The target is archaemetzincin from Pyrobaculum aerophilum: MRPRITVVAPSRIKPLEIPEFTTIWQFKDIDISHFLDLARGQCRADKVVEALSNGVKSPTVYVLDCDGYYPGLNFVFGLAVPVLKTAVVFTARLVGPRFEERLVKEITHEAGHLYGLAHCANPSCVMYFSNSLLDTDRKSPYFCPKCRENLARIL

The starting design is a 93-residue minibinder: GKEVSEEFYREFEKFVKEVKEKIRKAKTKEEKLAVRDEASEEYKEKFLKKAPYDEDVYVVLPDGKKVPIIELVMRLYAALYGENARFYLNLFQ

Predicted complex (target, then binder):
């Protein structure tokens, strides 16, 4: 049985098939201006997750229309904080014809972290750490056999 | 950055030890889930309010070493999900 997640996304996004999870979609147009670092034009991922974690009771992935960063990195596609049961996926760098495929992969990646999975060294695994869109476009939307085994032990 | 107290650090370490023990004793997936849920709420109620989840927040140990709050939270995460889960916060996207 697939583990459950909630995805909270902007109303412009339609529900997508997330192969690895039983997904509950909610739609909320969150005002990102509160999260912007104006000098960078980016949202600070750790502060976003903390703010959005208020009231979260079950694993939740927020999708935000912002360009994210974390100190020491020029940008991040997302961030998960499992102890807060909360993750974020930033859409700004996913745009283009493959947007939906990319979004599914990034949601799956962060949701995997919420359930305790680490990054995977297999470039075809959705848990592979993406340094670029090329990495995201090359990996599958699925857990590799090793990550699936790890998930079964955590669950 | 903001420094948190040594008392906070001692309370947090005690909390992590208690969580480790509860996970060790949990025999079913339901019991593990309950421990994880309870720990998440206790973290939010007792610790998050005192020390924001922020790279710039830290504790200074008696030997003078600075430990970021995010690193302390990684210890809690490892207690809840096992050694394979540690160090996720600085590597997540």
């Amino acid at each position: 049985m697939r583990p459950r997640i909630t995805v909270v996304a902007p109303s412009r996004i339609k529900p997508l098939e997330i192969p690895e999870f039983t997904t509950i979609w909610q739609f909320k147009d969150i005002d990102i201006s509160h999260f912007l670092d104006l000098a960078r034009g980016q949202c600070r991922a750790d502060k976003v997750v903390e703010a959005l974690s208020n009231g979260v009771k079950s694993p939740t992935v927020y999708v935000l229309d912002c360009d994210g960063y974390y100190p020491g990195l020029n940008f991040v596609f997302g961030l998960a904080v499992p102890v807060l049961k909360t993750a974020v996926v930033f859409t700004a760098r996913l745009v283009g014809p493959r947007f939906e495929e990319r979004l599914v992969k990034e949601i799956t990646h962060e949701a995997g972290h919420l359930y305790g999975l680490a990054h995977c060294a297999n470039p075809s695994c959705v848990m592979y750490f993406s340094n670029s869109l090329l990495d995201t476009d090359r990996k599958s939307p699925y857990f590799c056999p090793k990550c699936r085994e790890n998930l079964a032990r955590i669950l | 950055g903001k420094e948190v107290s040594e008392e906070f650090y001692r309370e947090f370490e005690k909390f992590v030890k208690e969580v480790k023990e509860k996970i060790r004793k949990a025999k079913t997936k339901e019991e593990k889930l309950a421990v994880r849920d309870e720990a998440s709420e206790e973290y939010k109620e007792k610790f998050l309010k005192k020390a924001p989840y922020d790279e710039d927040v830290y504790v200074v140990l008696p030997d003078g070493k600075k430990v970021p709050i995010i690193e302390l939270v990684m210890r809690l995460y490892a207690a809840l999900y096992g050694e394979n889960a540690r160090f996720y916060l600085n590597l997540f996207q």

The site includes a nonpolar stretch at target Pro82, Val83 and Leu84, a charged patch of Arg44, Asp46, Lys47 and Glu50, and loops bearing Tyr70, Pro71 and Phe129. All structures and binding changes come from a computer model's assessment of each interface, not from measurement. Each mutant applies its swaps to the running best binder, initially the starting design.

Problem: Binder Lys29 rests on target Leu155, Glu41 forms a salt bridge with target Lys57, and Glu55 touches target Pro71 while its backbone hydrogen-bonds to Asp46. What do Lys29→Val, Glu41→Leu and Glu55→Met do?

Solution: They are predicted to strengthen binding, and this mutant becomes the running best. Val29 stays on target Leu155, while Leu41 has no lasting partner. Met55 keeps both old contacts and adds target Tyr70. An uncharged chain probably suits that ring and the acidic Asp46 better, though no swap is tested alone.

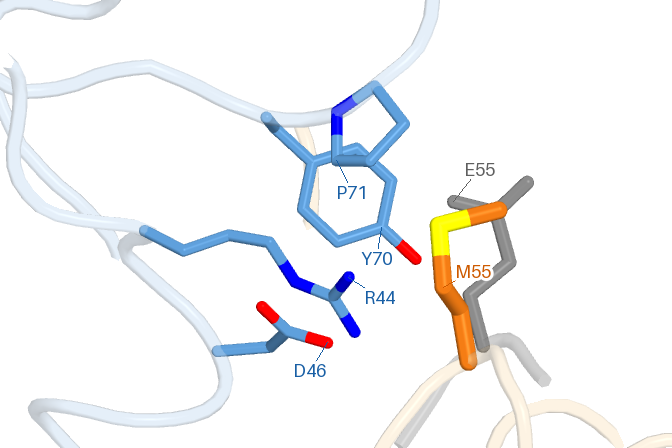
Glu55→Met beside target Asp46, Tyr70 and Pro71, with the old side chain gray, the new one orange and target residues blue. Only one of the repeated predictions is pictured each time, with dashes for its possible hydrogen bonds; the text follows the consensus of the predictions, so the two can differ.

Problem: Binder Asp54 pairs with target Arg44 and Lys47 but lies near the like-charged Asp46. Leu89 has no regular partner, and Leu91 touches target Tyr70. What follows from Asp54→Ser, Leu89→Pro and Leu91→Gly?

Solution: Predicted affinity holds about level, so the running best stays. The binder shifts, Ser54 hydrogen-bonds to target Arg44, and Pro89 meets target Tyr70, Leu73 and Leu79, while Gly91 only grazes the surface. New packing may offset the lost salt bridges.

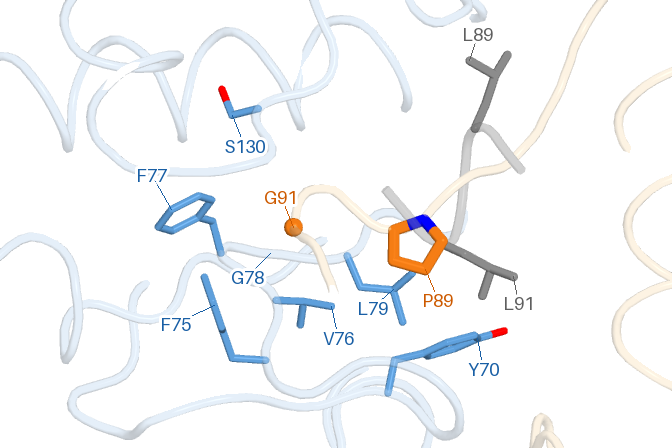
Leu89→Pro and Leu91→Gly with target Tyr70, Val76 and Leu79.

Problem: Binder Asp54 and Leu91 start from those same contacts, and Asn90 has no stable one. How do Asp54→Ser, Asn90→Phe and Leu91→Gly fare?

Solution: The modelled interaction gets weaker, and the mutant is dropped. Phe90 reaches target Tyr70, but Ser54 and Gly91 make only glancing contact. Binder Leu48 and Tyr53 lose target Glu50 and Asp46 respectively, suggesting a looser hold on the charged patch.

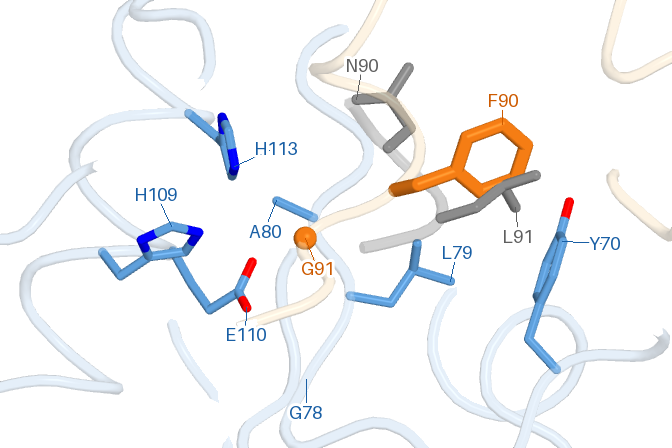
Asn90→Phe and Leu91→Gly with target Tyr70, Leu79 and His109.

Problem: Binder Val29 touches target Leu155, Tyr77 lies on target Pro82 and hydrogen-bonds to the His113 backbone, and Leu89 lacks a partner. What about Val29→Lys, Tyr77→Asn and Leu89→Pro?

Solution: Predicted affinity rises sharply, giving a new running best. Lys29 keeps target Leu155, and Pro89 makes no lasting contact. Asn77 stays on target Pro82 and bonds to the Val83 backbone instead. Its shorter side chain may let the helix settle, since binder Leu80 and Tyr81 gain packing on target Val83 and Pro82, but the swaps share the credit.

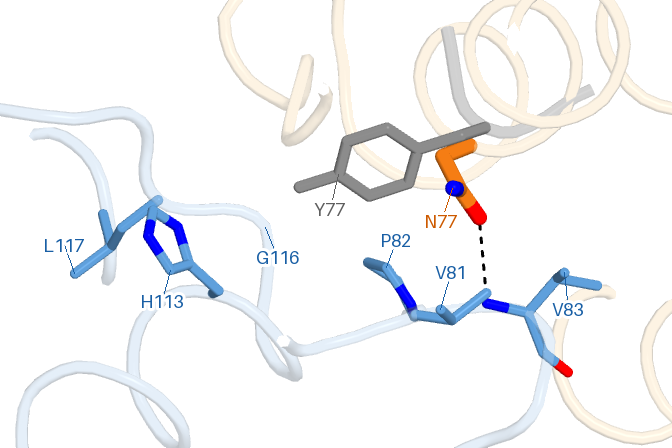
Tyr77→Asn with target Pro82, Val83 and His113.

Problem: Binder Ala39 brushes target Val83, Asp54 pairs with target Arg44 and Lys47, and Leu91 grazes target Leu73. What comes of Ala39→Arg, Asp54→Leu and Leu91→His?

Solution: This mutant is predicted to weaken binding greatly and is set aside. Arg39 finds no partner, Leu54 leans on target Lys47, and the His91 backbone bonds to target His119. Binder Tyr53 and Met55 lose contacts with target Asp46, so a disturbed loop around position 54 is a plausible cause.

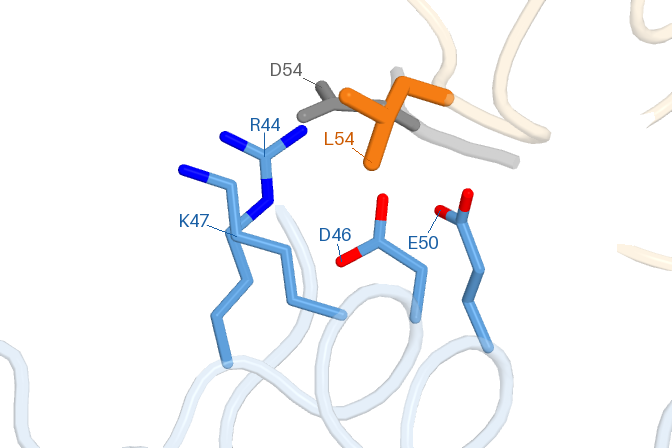
Asp54→Leu with target Arg44, Asp46, Lys47 and Glu50.

Problem: Binder Asp56 forms a salt bridge with target Arg44, Phe87 rests on target His113, and Leu91 skims target Leu73. What do Asp56→Trp, Phe87→Thr and Leu91→Val do?

Solution: The modelled interaction is essentially unchanged, and the running best stands. Trp56 lies against target Pro71, Thr87 hardly reaches target Ala118, and Val91 meets target Leu73, Val76 and Phe129. Nonpolar gains may balance the salt bridges lost to target Arg44 and Lys47.

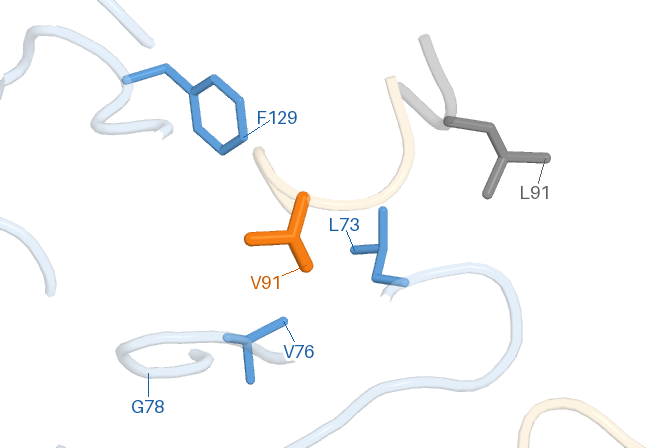
Leu91→Val with target Leu73, Val76 and Phe129.

Problem: Binder Tyr53 lies across target Asp46, Glu50 and Val81, Asn84 brushes target Gly116 and Ala118, and Gln93 touches target Phe129. How do Tyr53→Lys, Asn84→Leu and Gln93→Met compare?

Solution: Predicted affinity falls steeply, and nothing carries forward. The binder cannot be placed reliably, so its new contacts are unknown. Losing the broad Tyr53 ring is one possible cause.

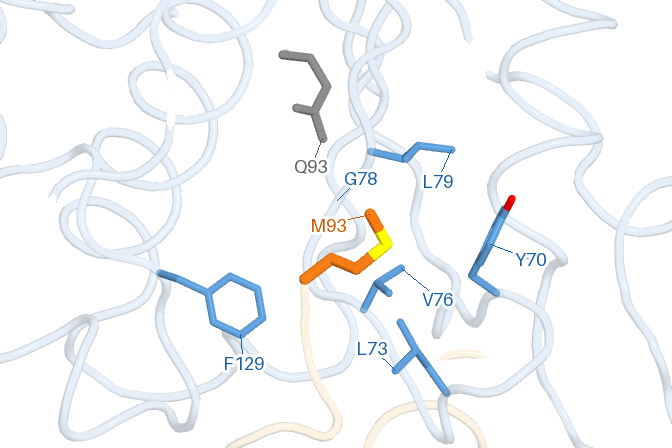
Gln93→Met with target Tyr70, Leu79 and Phe129.

Problem: Binder Met55 contacts target Asp46, Tyr70 and Pro71, Asn77 holds target Pro82 and Val83, and Gln93 touches target Phe129. What follows from Met55→Glu, Asn77→Tyr and Gln93→Phe?

Solution: The modelled interaction gets much weaker, leaving the running best in place. The binder shifts, and Phe93 nestles among target Tyr70, Leu73, Val76, Leu79 and Phe129. However, Glu55 keeps only target Pro71, and Tyr77 bonds to the backbone of target Gly116 rather than Val83. The two reversions may cost more than the new packing supplies.

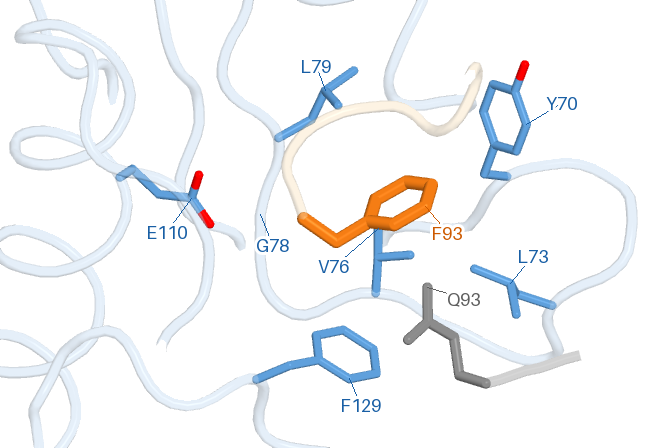
Gln93→Phe with target Tyr70, Leu73, Val76, Leu79 and Phe129.

Problem: Binder Tyr53 covers target Asp46, Glu50 and Val81, Met55 lies on target Tyr70 and Pro71, and Tyr81 spans target Pro82, Tyr115, Gly116 and Ile154. What about Tyr53→Val, Met55→Ser and Tyr81→Leu?

Solution: A large fall in predicted affinity rules this mutant out. In the shifted complex, Ser55 adds hydrogen bonds to target Arg44 and Asp46, but Val53 retains only target Val81, and Leu81 only target Gly116. The smaller side chains probably cannot cover what the rings do.

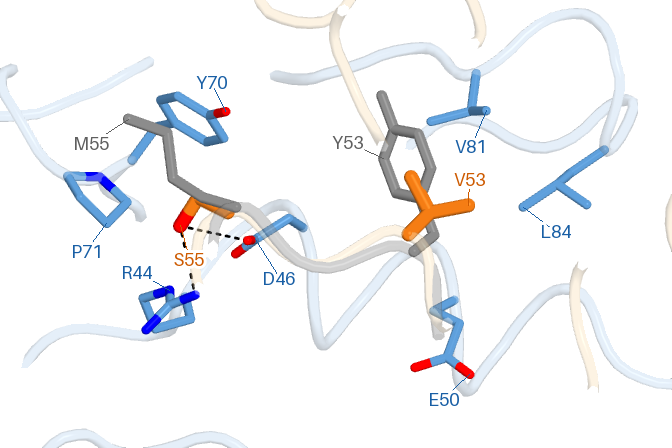
Tyr53→Val and Met55→Ser with target Arg44, Asp46, Glu50 and Val81.

Problem: Binder Val73 skims target Val81 and Val83, Asn77 bonds to the target Val83 backbone, and Leu91 grazes target Leu73. What do Val73→Thr, Asn77→Ile and Leu91→Ser do?

Solution: They are predicted to weaken binding and are not kept. Thr73 remains peripheral, and Ser91 meets target Phe129. Ile77 sits against target Pro82 and Val83, but its side chain cannot hydrogen-bond, which may explain part of the loss.

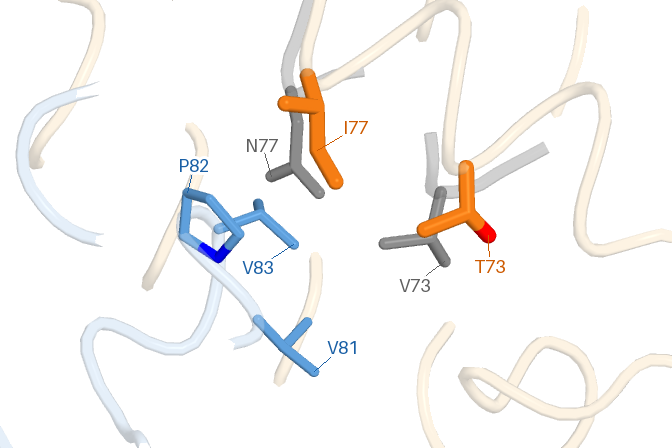
Val73→Thr and Asn77→Ile with target Val81, Pro82 and Val83.

Problem: Binder Asp54 still pairs with target Arg44 and Lys47 near Asp46, while Asn90 and Leu91 both brush target Leu73. How do Asp54→Ser, Asn90→Phe and Leu91→Gly fare on the present running best?

Solution: The modelled interaction gets stronger, and this mutant becomes the running best. All three new residues touch the target only lightly, and binder Lys44 gains packing on target Ser53, so contacts explain little. These same swaps lowered predicted affinity before Lys29, Asn77 and Pro89 came in, so their effect depends on the surrounding sequence.

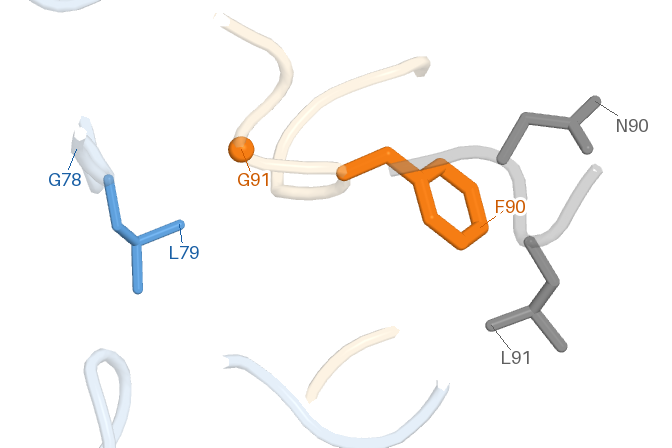
Asn90→Phe and Leu91→Gly with target Gly78 and Leu79.

Problem: Binder Ser40 bonds to the target Val83 backbone and touches Lys85. Tyr53 covers target Asp46, Glu50 and Val81, and Tyr81 spans the patch around target Tyr115. What comes of Ser40→Trp, Tyr53→Arg and Tyr81→Trp?

Solution: Predicted affinity falls a long way, so the running best is retained. No trustworthy arrangement of the complex emerges. The tryptophans may crowd the interface, and arginine may be a poor substitute for the Tyr53 ring.

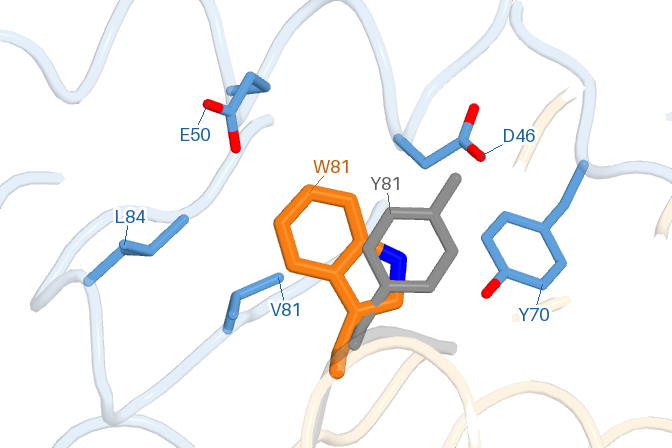
Tyr81→Trp, with target Asp46, Glu50, Tyr70, Val81 and Leu84 drawn.

Problem: Binder Ser54 skims the charged patch, and Ile70 touches target Tyr70. Binder Tyr88 lies against target Ala80, Pro82 and His113, bonding to Glu110 and the Ala80 backbone. What follows from Ser54→Gln, Ile70→Phe and Tyr88→Leu?

Solution: Binding is predicted to weaken, and the swaps are discarded. Gln54 bonds to the target Lys47 backbone, and Phe70 spreads over target Asp46, Tyr70, Leu79 and Val81. Leu88 merely brushes target His119, so losing the tyrosine's ring and hydroxyl may outweigh those gains.

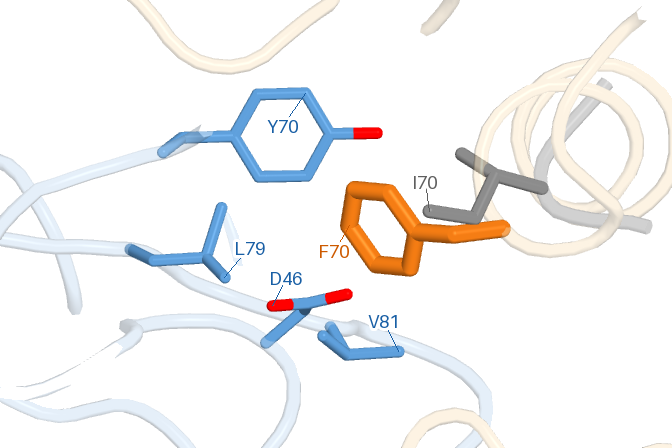
Ile70→Phe with target Asp46, Tyr70, Leu79 and Val81.

Problem: Binder Met55 contacts target Asp46, Tyr70 and Pro71, Val73 grazes target Val81 and Val83, and Leu80 rests on target Val83. What about Met55→Tyr, Val73→Phe and Leu80→Tyr?

Solution: The modelled interaction gets far weaker, and the mutant is dropped. Its placement is too uncertain to read contacts from, but the added rings may not fit, particularly around target Val83.

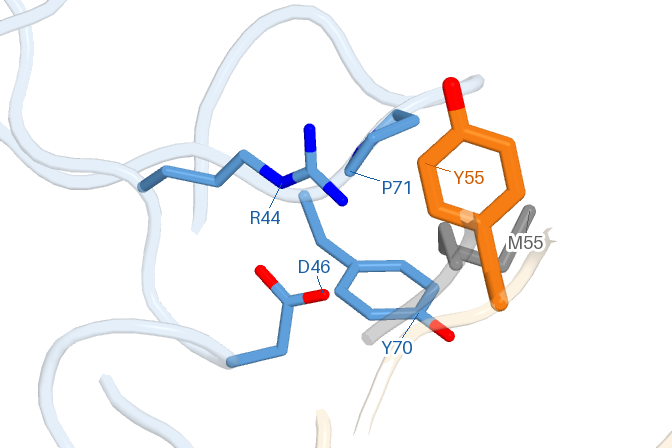
Met55→Tyr with target Arg44, Asp46, Tyr70 and Pro71.

The best design overall carries Glu41→Leu, Asp54→Ser, Glu55→Met, Tyr77→Asn, Leu89→Pro, Asn90→Phe and Leu91→Gly, and is predicted to bind far more strongly than the start, with a confidently modelled interface: GKEVSEEFYREFEKFVKEVKEKIRKAKTKEEKLAVRDEASLEYKEKFLKKAPYSMDVYVVLPDGKKVPIIELVMRLNAALYGENARFYPFGFQ

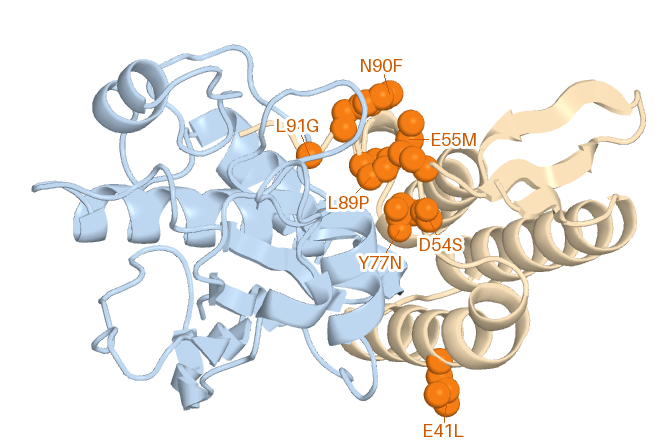
The final complex, with the target pale blue, the binder pale orange and side chains that differ from the start as orange spheres.

The predictions favor a close fit around target Pro82 and Val83: small polar side chains at binder positions 40 and 77 to bond with the Val83 backbone, surrounded by packing from binder Tyr43, Leu76 and Leu80. They favor tyrosines at binder positions 53, 81 and 88 for broad coverage, and a flexible nonpolar Met55 against target Tyr70 and Pro71. Binder Asp37 and Asp56 supply salt bridges to target Lys85 and Arg44, whereas position 54 can do without a charge.

Because the swaps come in groups, each preference is an inference. On that evidence, avoid replacing those tyrosines, crowding target Val83 with large rings, or trading the Asn77 hydrogen bond for extra packing.